The starting design was a helical minibinder of 65 residues, modelled with its first two helices and a loop lying against the target, a metalloprotease or possibly one domain of it.

Target sequence: MRIQVSRTGGFAGIARDGEVETSGRADASEWEALAEAAVGASPGGRPAGVPDGFRYRITVGDRTVDCADPRLTEAQRTLISRVLKEGA

Starting design: SNKEFIIDIIKDIIKHFYKKGHSEKEIQKAVKRPADFSRKNGMMTDEMLTDKDLKEIKLETLKKQ

Predicted starting complex, target first:
Amino acid sequence: MRIQVSRTGGFAGIARDGEVETSGRADASEWEALAEAAVGASPGGRPAGVPDGFRYRITVGDRTVDCADPRLTEAQRTLISRVLKEGA
Amino acid sequence: SNKEFIIDIIKDIIKHFYKKGHSEKEIQKAVKRPADFSRKNGMMTDEMLTDKDLKEIKLETLKKQ
């Protein structure tokens, strides 16, 4: 399962991206469960974001979710942080 | 958690400004803005990331550079 995160906007326009391939990882099922939770139904819809807030695109397989600060779910925050820390 | 998420953003800002050649004082001012943003938007409280906490995060991040 391919998991991608892009972060744009925010302070100073500091863009980042990351990617994790879960195939062959010892922690694959943890990643996949977190990714499914992050792309699940969002109560906020498609937010436009706020000034100085970051915007995020999360891609899990063929599914894509757009979300933005400050309205992220805990699963989205956790996935974004882990992908950007541990991904390539 | 919200706190860990915000700390990761602050570390990215510290590293970015350091690579651009900014002084530690300039970096210390720069990290207050995302902390203020987080408080104003309900992502954290003052007690989660104080000015002392921000100074410690800056020092730890730059120590590794």
């Amino acid at each position: 399962m391919r998991i991608q995160v892009s972060r744009t906007g925010g302070f100073a326009g500091i863009a980042r991206d990351g990617e994790v391939e879960t195939s062959g990882r010892a922690d694959a099922s943890e990643w996949e469960a977190l990714a499914e939770a992050a792309v699940g139904a969002s109560p906020g819809g498609r937010p436009a974001g706020v000034p100085d807030g970051f915007r995020y695109r999360i891609t899990v397989g063929d599914r894509t979710v757009d979300c933005a600060d400050p309205r992220l779910t805990e699963a989205q925050r956790t996935l974004i942080s882990r992908v950007l820390k541990e991904g390539a | 958690s919200n706190k860990e998420f915000i700390i990761d953003i602050i570390k990215d800002i510290i590293k970015h400004f350091y690579k651009k050649g900014h002084s530690e004082k300039e970096i210390q001012k720069a990290v207050k803005r995302p902390a203020d943003f987080s408080r104003k938007n309900g992502m954290m409280t003052d007690e989660m990331l104080t000015d002392k906490d921000l100074k410690e995060i800056k020092l730890e991040t730059l120590k590794k550079q």

Every structure and every effect on binding described here came from computation, and none was measured.

Along binder helix 1, N2 hydrogen-bonded to target R77, F5 sat among target Y56, L72, R77 and I80, and D8 reached target S81 and K85. Binder I9 rested on target F54, D12 paired with target R7 and R16, and I13, H16 and F17 covered the target loop bearing F11, A12 and I14. From helix 2, binder R33, P34 and F37 also met target F11, with R33 and F37 extending to the loop around target D52. Binder N41 and M43 completed the interface at target P70.

Each variant was made from the best design so far, called the reference, and compared with it. The first combined D12M and I13K in helix 1. Binder D12 had formed salt bridges with target R7 and R16, and I13 had lain against target F11 and I14. Predicted binding under these mutations was severely impaired, and the binder could not be placed reliably. Methionine cannot pair with arginines as aspartate does, and lysine brings charge to a nonpolar patch, so either could have been responsible.

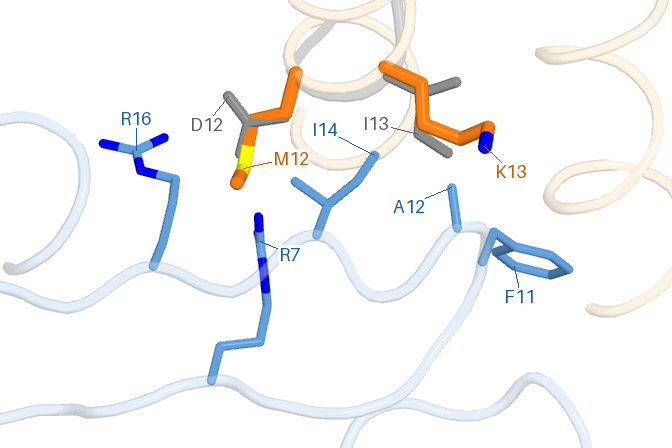
D12M and I13K are overlaid on the reference pose near target R7, F11, I14 and R16, with old side chains in gray, new ones in orange and target residues in blue. Throughout, dashed lines are the polar contacts of just the one model drawn; the text goes by what most predictions agree on, which may be fewer bonds.

K11A shortened a helix 1 lysine that had no lasting contact with the target. It was best thought of as neutral for predicted binding, and the starting design remained the reference. The alanine made no lasting contact either, which suggests that this position contributed little to the interface.

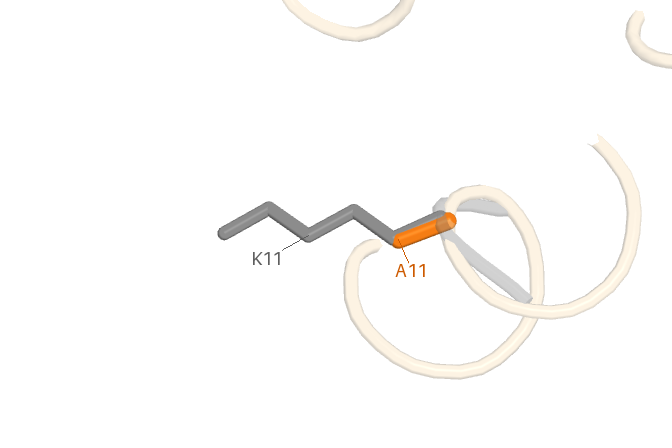
K11A is shown on the binder, with no target residue near enough to draw.

The next variant paired D8G in helix 1 with P34T in helix 2. Binder D8 had made a hydrogen bond to target S81 and a salt bridge to target K85, while P34 had rested on target F11. Once both were introduced, the modelled interaction strengthened greatly, and this variant became the reference. G8 had no regular partner and T34 only grazed target F11. Elsewhere, binder D12 settled against target R7, and F37 lost contact with target D69. The thinner contacts at the mutated sites do not explain the gain. Removing a proline may have relaxed helix 2, but neither mutation was tested alone.

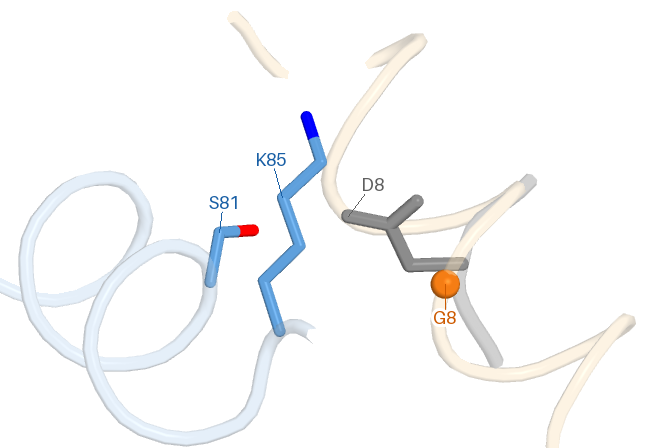
D8G is shown beside target S81 and K85.

I13Q, F17I and A30W all changed residues around target F11. In the reference, binder I13 leaned on that ring, F17 touched both it and target A12, and A30 just brushed it. Against the target, this variant was predicted to perform far worse than the reference, and it had no dependable placement. A polar amide, the loss of an aromatic ring or the bulk of tryptophan could each have spoiled the fit around this loop.

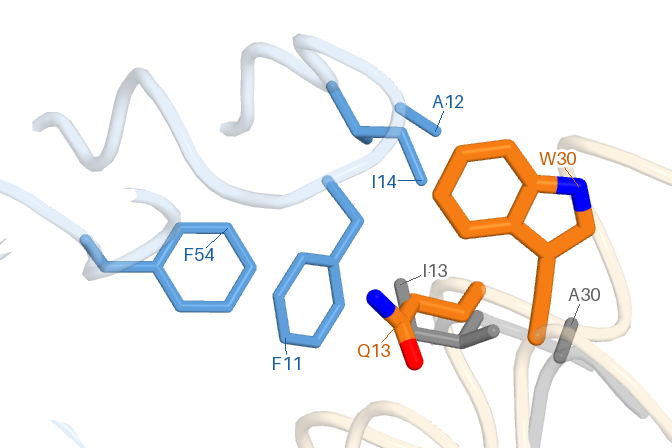
I13Q and A30W are shown with target F11, A12, I14 and F54.

K11A returned alongside S38L in helix 2 and K52E in helix 3. None of the replaced residues had been in sustained contact with the target. Computed binding under these mutations was improved, and all three were carried forward. The new side chains also stayed off the target, and binder N41 eased away from target P70, so the contacts offer no explanation. Leucine favors helices more than serine does, and the binder became more negative overall, so an indirect effect was possible. K11A alone had made little difference in the starting design.

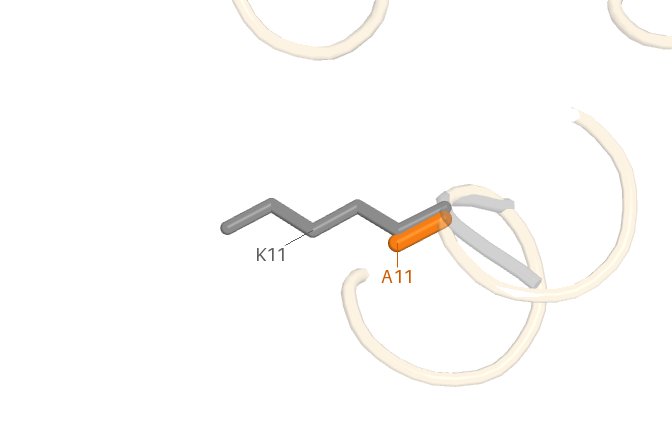
K11A is shown in close-up, with no target residue within drawing range.

I13L and T34Y came next, at a point when binder I13 lay against target I14 and T34 only skimmed target F11. The pair amounted to a large downgrade in predicted binding. L13 contacted target F11 in place of I14, Y34 pressed on target F11 and F54, and binder D12 no longer lay snugly against target R7. The tyrosine's added contacts did not ensure a better fit: its bulk, or the different branching of leucine, may have shifted helix 1.

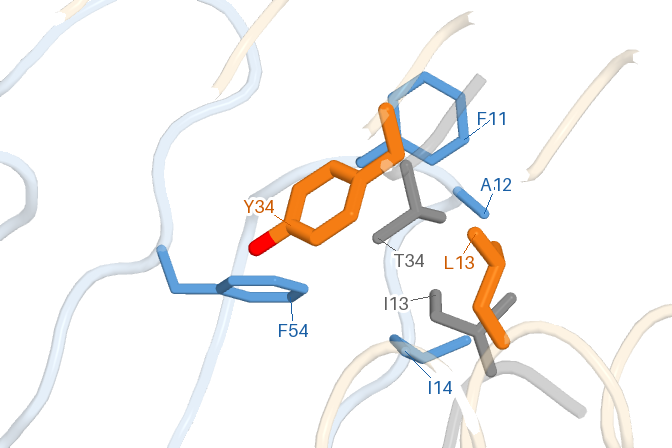
I13L and T34Y are shown among target F11, A12, I14 and F54.

N2D and I9F altered two helix 1 residues, N2 having hydrogen-bonded to target R77 and I9 having sat on target F54. With these in place, the predicted interaction weakened sharply, and no clear binding mode emerged. Aspartate could in principle pair with arginine, which makes crowding by the larger phenylalanine a plausible cause, although the two effects were not separated.

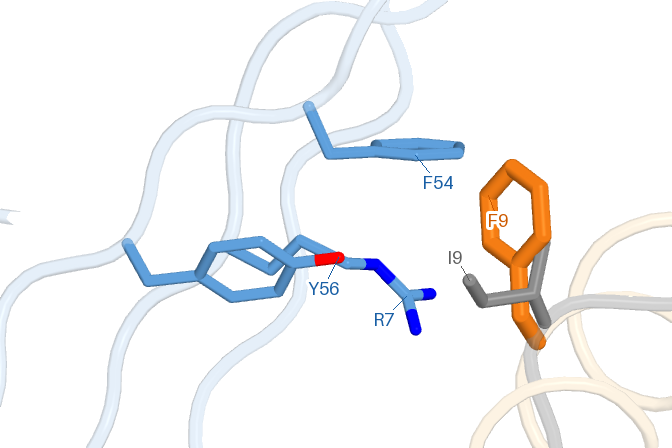
I9F is overlaid on the reference pose near target R7, F54 and Y56.

In helix 2, R33K was combined with F37R. Binder R33 had lain on target F11 while forming a salt bridge with target D52, and F37 had covered target V50, D52 and G53. This variant performed far worse than the reference in the computation. K33 kept the contact with target F11, but the salt bridge passed to R37, which no longer covered target V50 or G53. Binder N41 picked up target V50. A relocated charge pair apparently could not replace the original arrangement of an arginine and a flat ring.

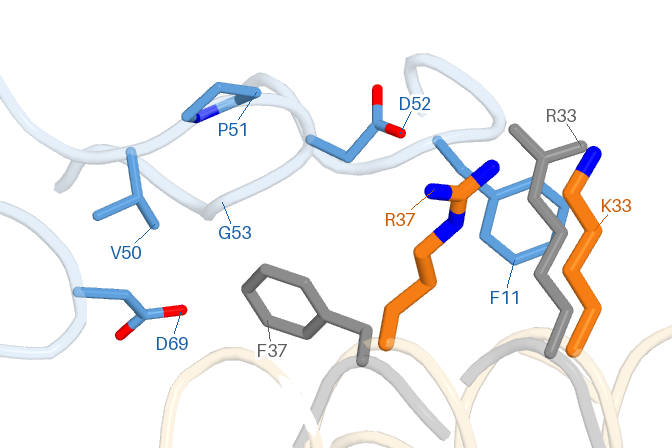
F37R and R33K are shown with target F11, V50, D52, G53 and D69.

I9V removed a carbon from the binder residue on target F54, and D12E added one to the residue bridging target R7 and R16. Expected binding under these mutations was heavily impaired, leaving the binder's position uncertain. Both kept their chemical character, so side-chain length probably mattered at one site or both. Valine may have fallen short of the ring, or glutamate may have misplaced the charge.

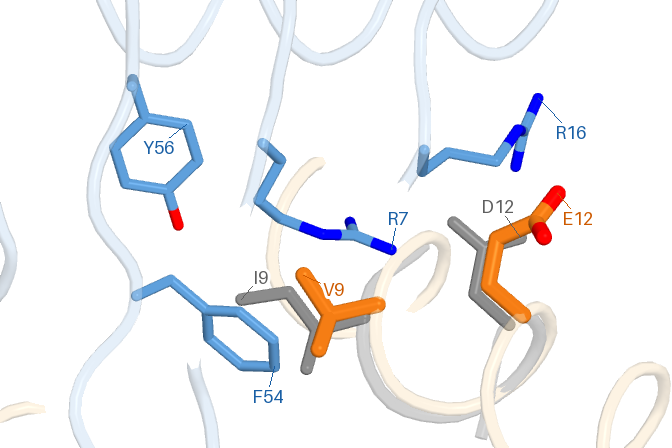
D12E and I9V are overlaid on the reference pose with target R7, R16, F54 and Y56.

F5M replaced the binder ring nestled among target Y56, L72, R77 and I80. This single mutation was a major downgrade to modelled binding, and it yielded no trustworthy arrangement of the complex. Methionine is also nonpolar, so the pocket seemed to need more than hydrophobicity, most likely the breadth and rigidity of an aromatic ring.

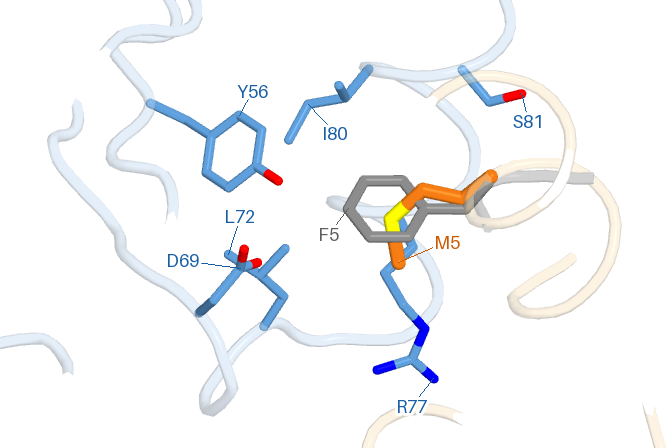
F5M is overlaid on the reference pose among target Y56, L72, R77 and I80.

F17W enlarged the binder ring that touched target F11 and A12, while A30P changed a helix 2 residue at the fringe of target F11. Once they were introduced, the computed interaction weakened greatly. W17 kept only a glancing contact with target A12, and P30 remained marginal to target F11. Tryptophan may have been too large to lie against the loop, and proline, which lacks a backbone amide hydrogen, may have distorted its helix.

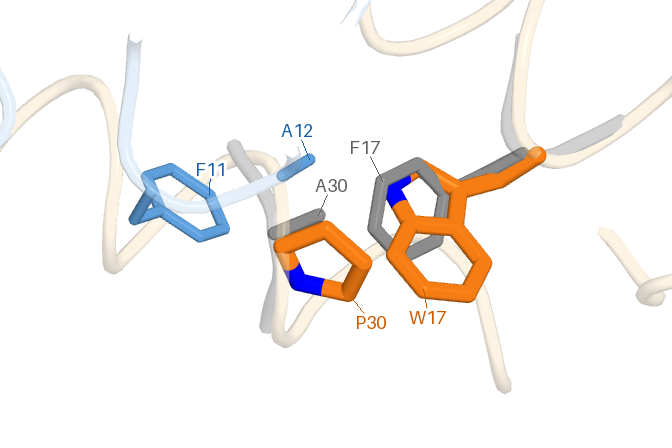
F17W and A30P are shown beside target F11 and A12.

I13K was tried again, now with F37M. Binder I13 had been in contact with target I14, and F37 with target V50, D52 and G53. The variant was predicted to fare much worse than the reference, and its docking was too uncertain to assign contacts. A charge beside target I14 and the loss of a ring over target G53 were both plausible costs. Each position had been changed in other poor variants, though never by itself.

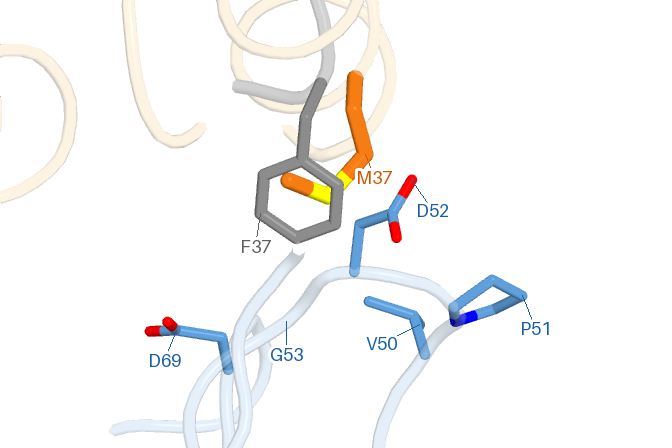
F37M is shown with target V50, P51, D52, G53 and D69.

S1D, F5Q and A30E made three binder sites more polar. S1 had lightly touched target E74 and T78, F5 had filled the pocket by target Y56 and L72, and A30 had brushed target F11. Predicted binding under the trio was greatly impaired, with no reliable placement. Given the result of F5M, losing that ring may have been enough, though an acid near target E74 or F11 could have added to the cost.

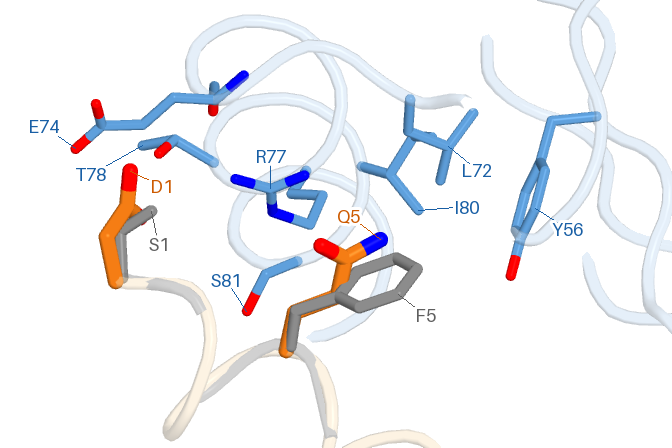
F5Q and S1D are overlaid on the reference pose near target Y56, L72, E74, R77, T78 and I80.

H16I exchanged a binder histidine lying on target I14 for a branched aliphatic residue. It proved a steep downgrade to expected binding. The isoleucine still met target I14, and binder F17 now did so too, so the contacts leave the loss unexplained. The flat shape or polarity of histidine may have suited this site better.

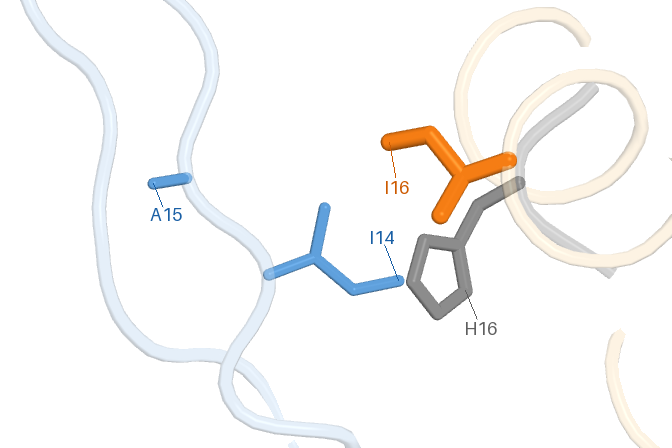
H16I is shown next to target I14 and A15.

S1A and M43R both lay outside the binder's helices. S1 had been in faint contact with target E74 and T78, and M43 had rested against target D69 and P70. After these changes, the modelled interaction became much weaker, and the binder's orientation was unresolved. Arginine might have been expected to pair with target D69, but the methionine's nonpolar contact was perhaps worth more. This variant alone could not exclude a role for S1A.

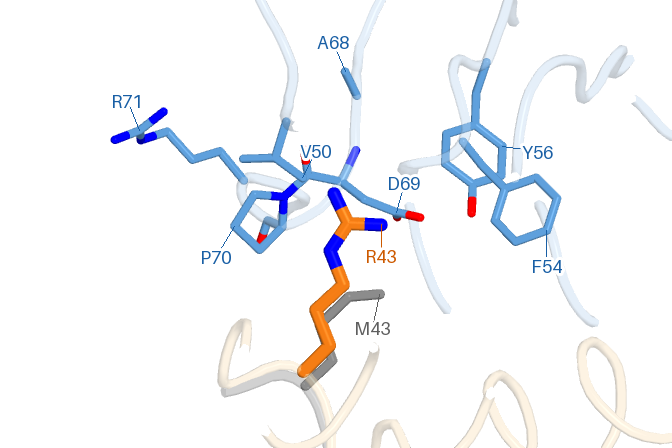
M43R is overlaid on the reference pose near target F54, Y56, D69, P70 and R71.

N41Y changed a helix 2 asparagine that scarcely reached target V50 and P70. Against the target, this variant was predicted to perform better than the reference, and it took over that role. Y41 lay against both target residues, while binder F37 traded its contact with target V50 for one with target D69. The larger ring probably covered nonpolar surface that asparagine had been too short to use.

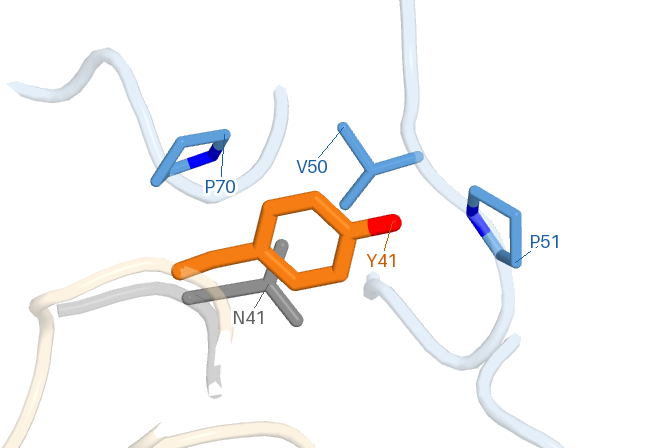
N41Y is shown with target V50, P51 and P70.

Y41G then removed the binder side chain that lay on target V50 and P70. Computed binding under this mutation was strongly impaired, so the tyrosine stayed. G41 retained only a trace of contact with target P70, and binder F37 left target D69 and met target F54. Together with N41Y, this supported the inference that the site rewarded a side chain large enough to span the valine and proline.

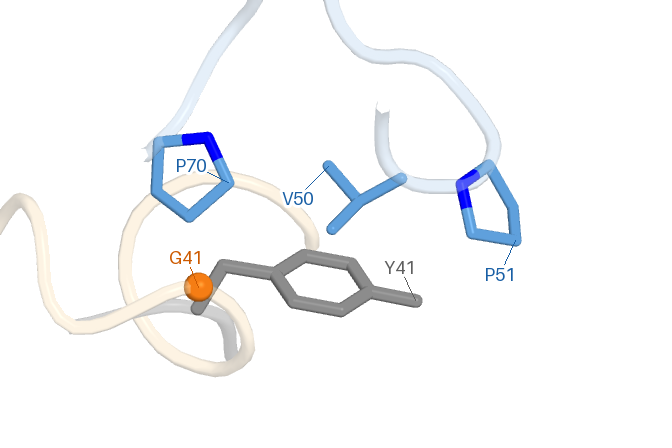
Y41G is shown beside target V50, P51 and P70.

M43R was also made by itself, replacing the binder methionine on target D69 and P70. It counted as a large downgrade to predicted binding. R43 hydrogen-bonded to the backbone of target P70 but lay against target R77, bringing two positive charges together, while binder F37 regained target V50. Repulsion and the loss of methionine's packing probably outweighed the new hydrogen bond, in keeping with the earlier variant that carried M43R.

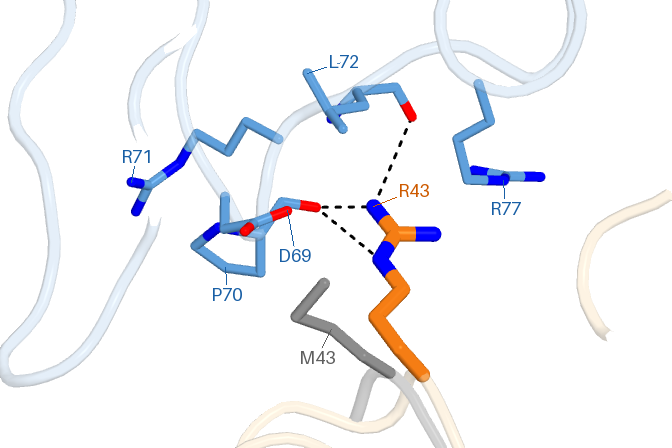
M43R is shown with target D69, P70, R71, L72 and R77.

The best design overall was the N41Y variant, which also carried D8G, K11A, P34T, S38L and K52E. It was predicted to bind far better than the starting design, and its interface was modelled with confidence.

Final design: SNKEFIIGIIADIIKHFYKKGHSEKEIQKAVKRTADFLRKYGMMTDEMLTDEDLKEIKLETLKKQ

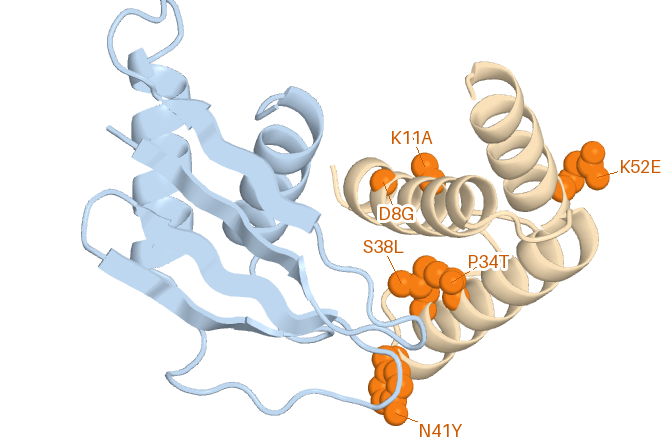
The whole final complex is shown with the target in pale blue, the binder in pale orange and the side chains that differ from the start as orange spheres.

The predictions favored a binder with closely fitted rings and nonpolar side chains, supported by specific charge pairs. Single mutations gave the clearest evidence: phenylalanine at binder position 5 for the pocket of target Y56, L72, R77 and I80, histidine at 16 on target I14, tyrosine at 41 across target V50 and P70, and methionine at 43 on target D69 and P70. Combined mutations argued, less directly, for keeping binder I9 on target F54, I13 and F17 on the target loop from F11 to I14, and F37 over target D52 and G53. The polar contacts retained were binder N2 with target R77, D12 with target R7 and R16, and R33 with target D52, whereas those of binder D8 were dispensable when P34T accompanied their removal.

The predictions disfavored variants that put charge on the nonpolar patches, placed arginine near target R77, or brought bulky rings or proline into helix 2 beside target F11. Even conservative swaps among the main contacts fared poorly. The room for predicted improvement lay at binder positions 8 and 34 changed together, in a group of residues off the interface, and at position 41, where a short side chain could grow onto nearby nonpolar surface.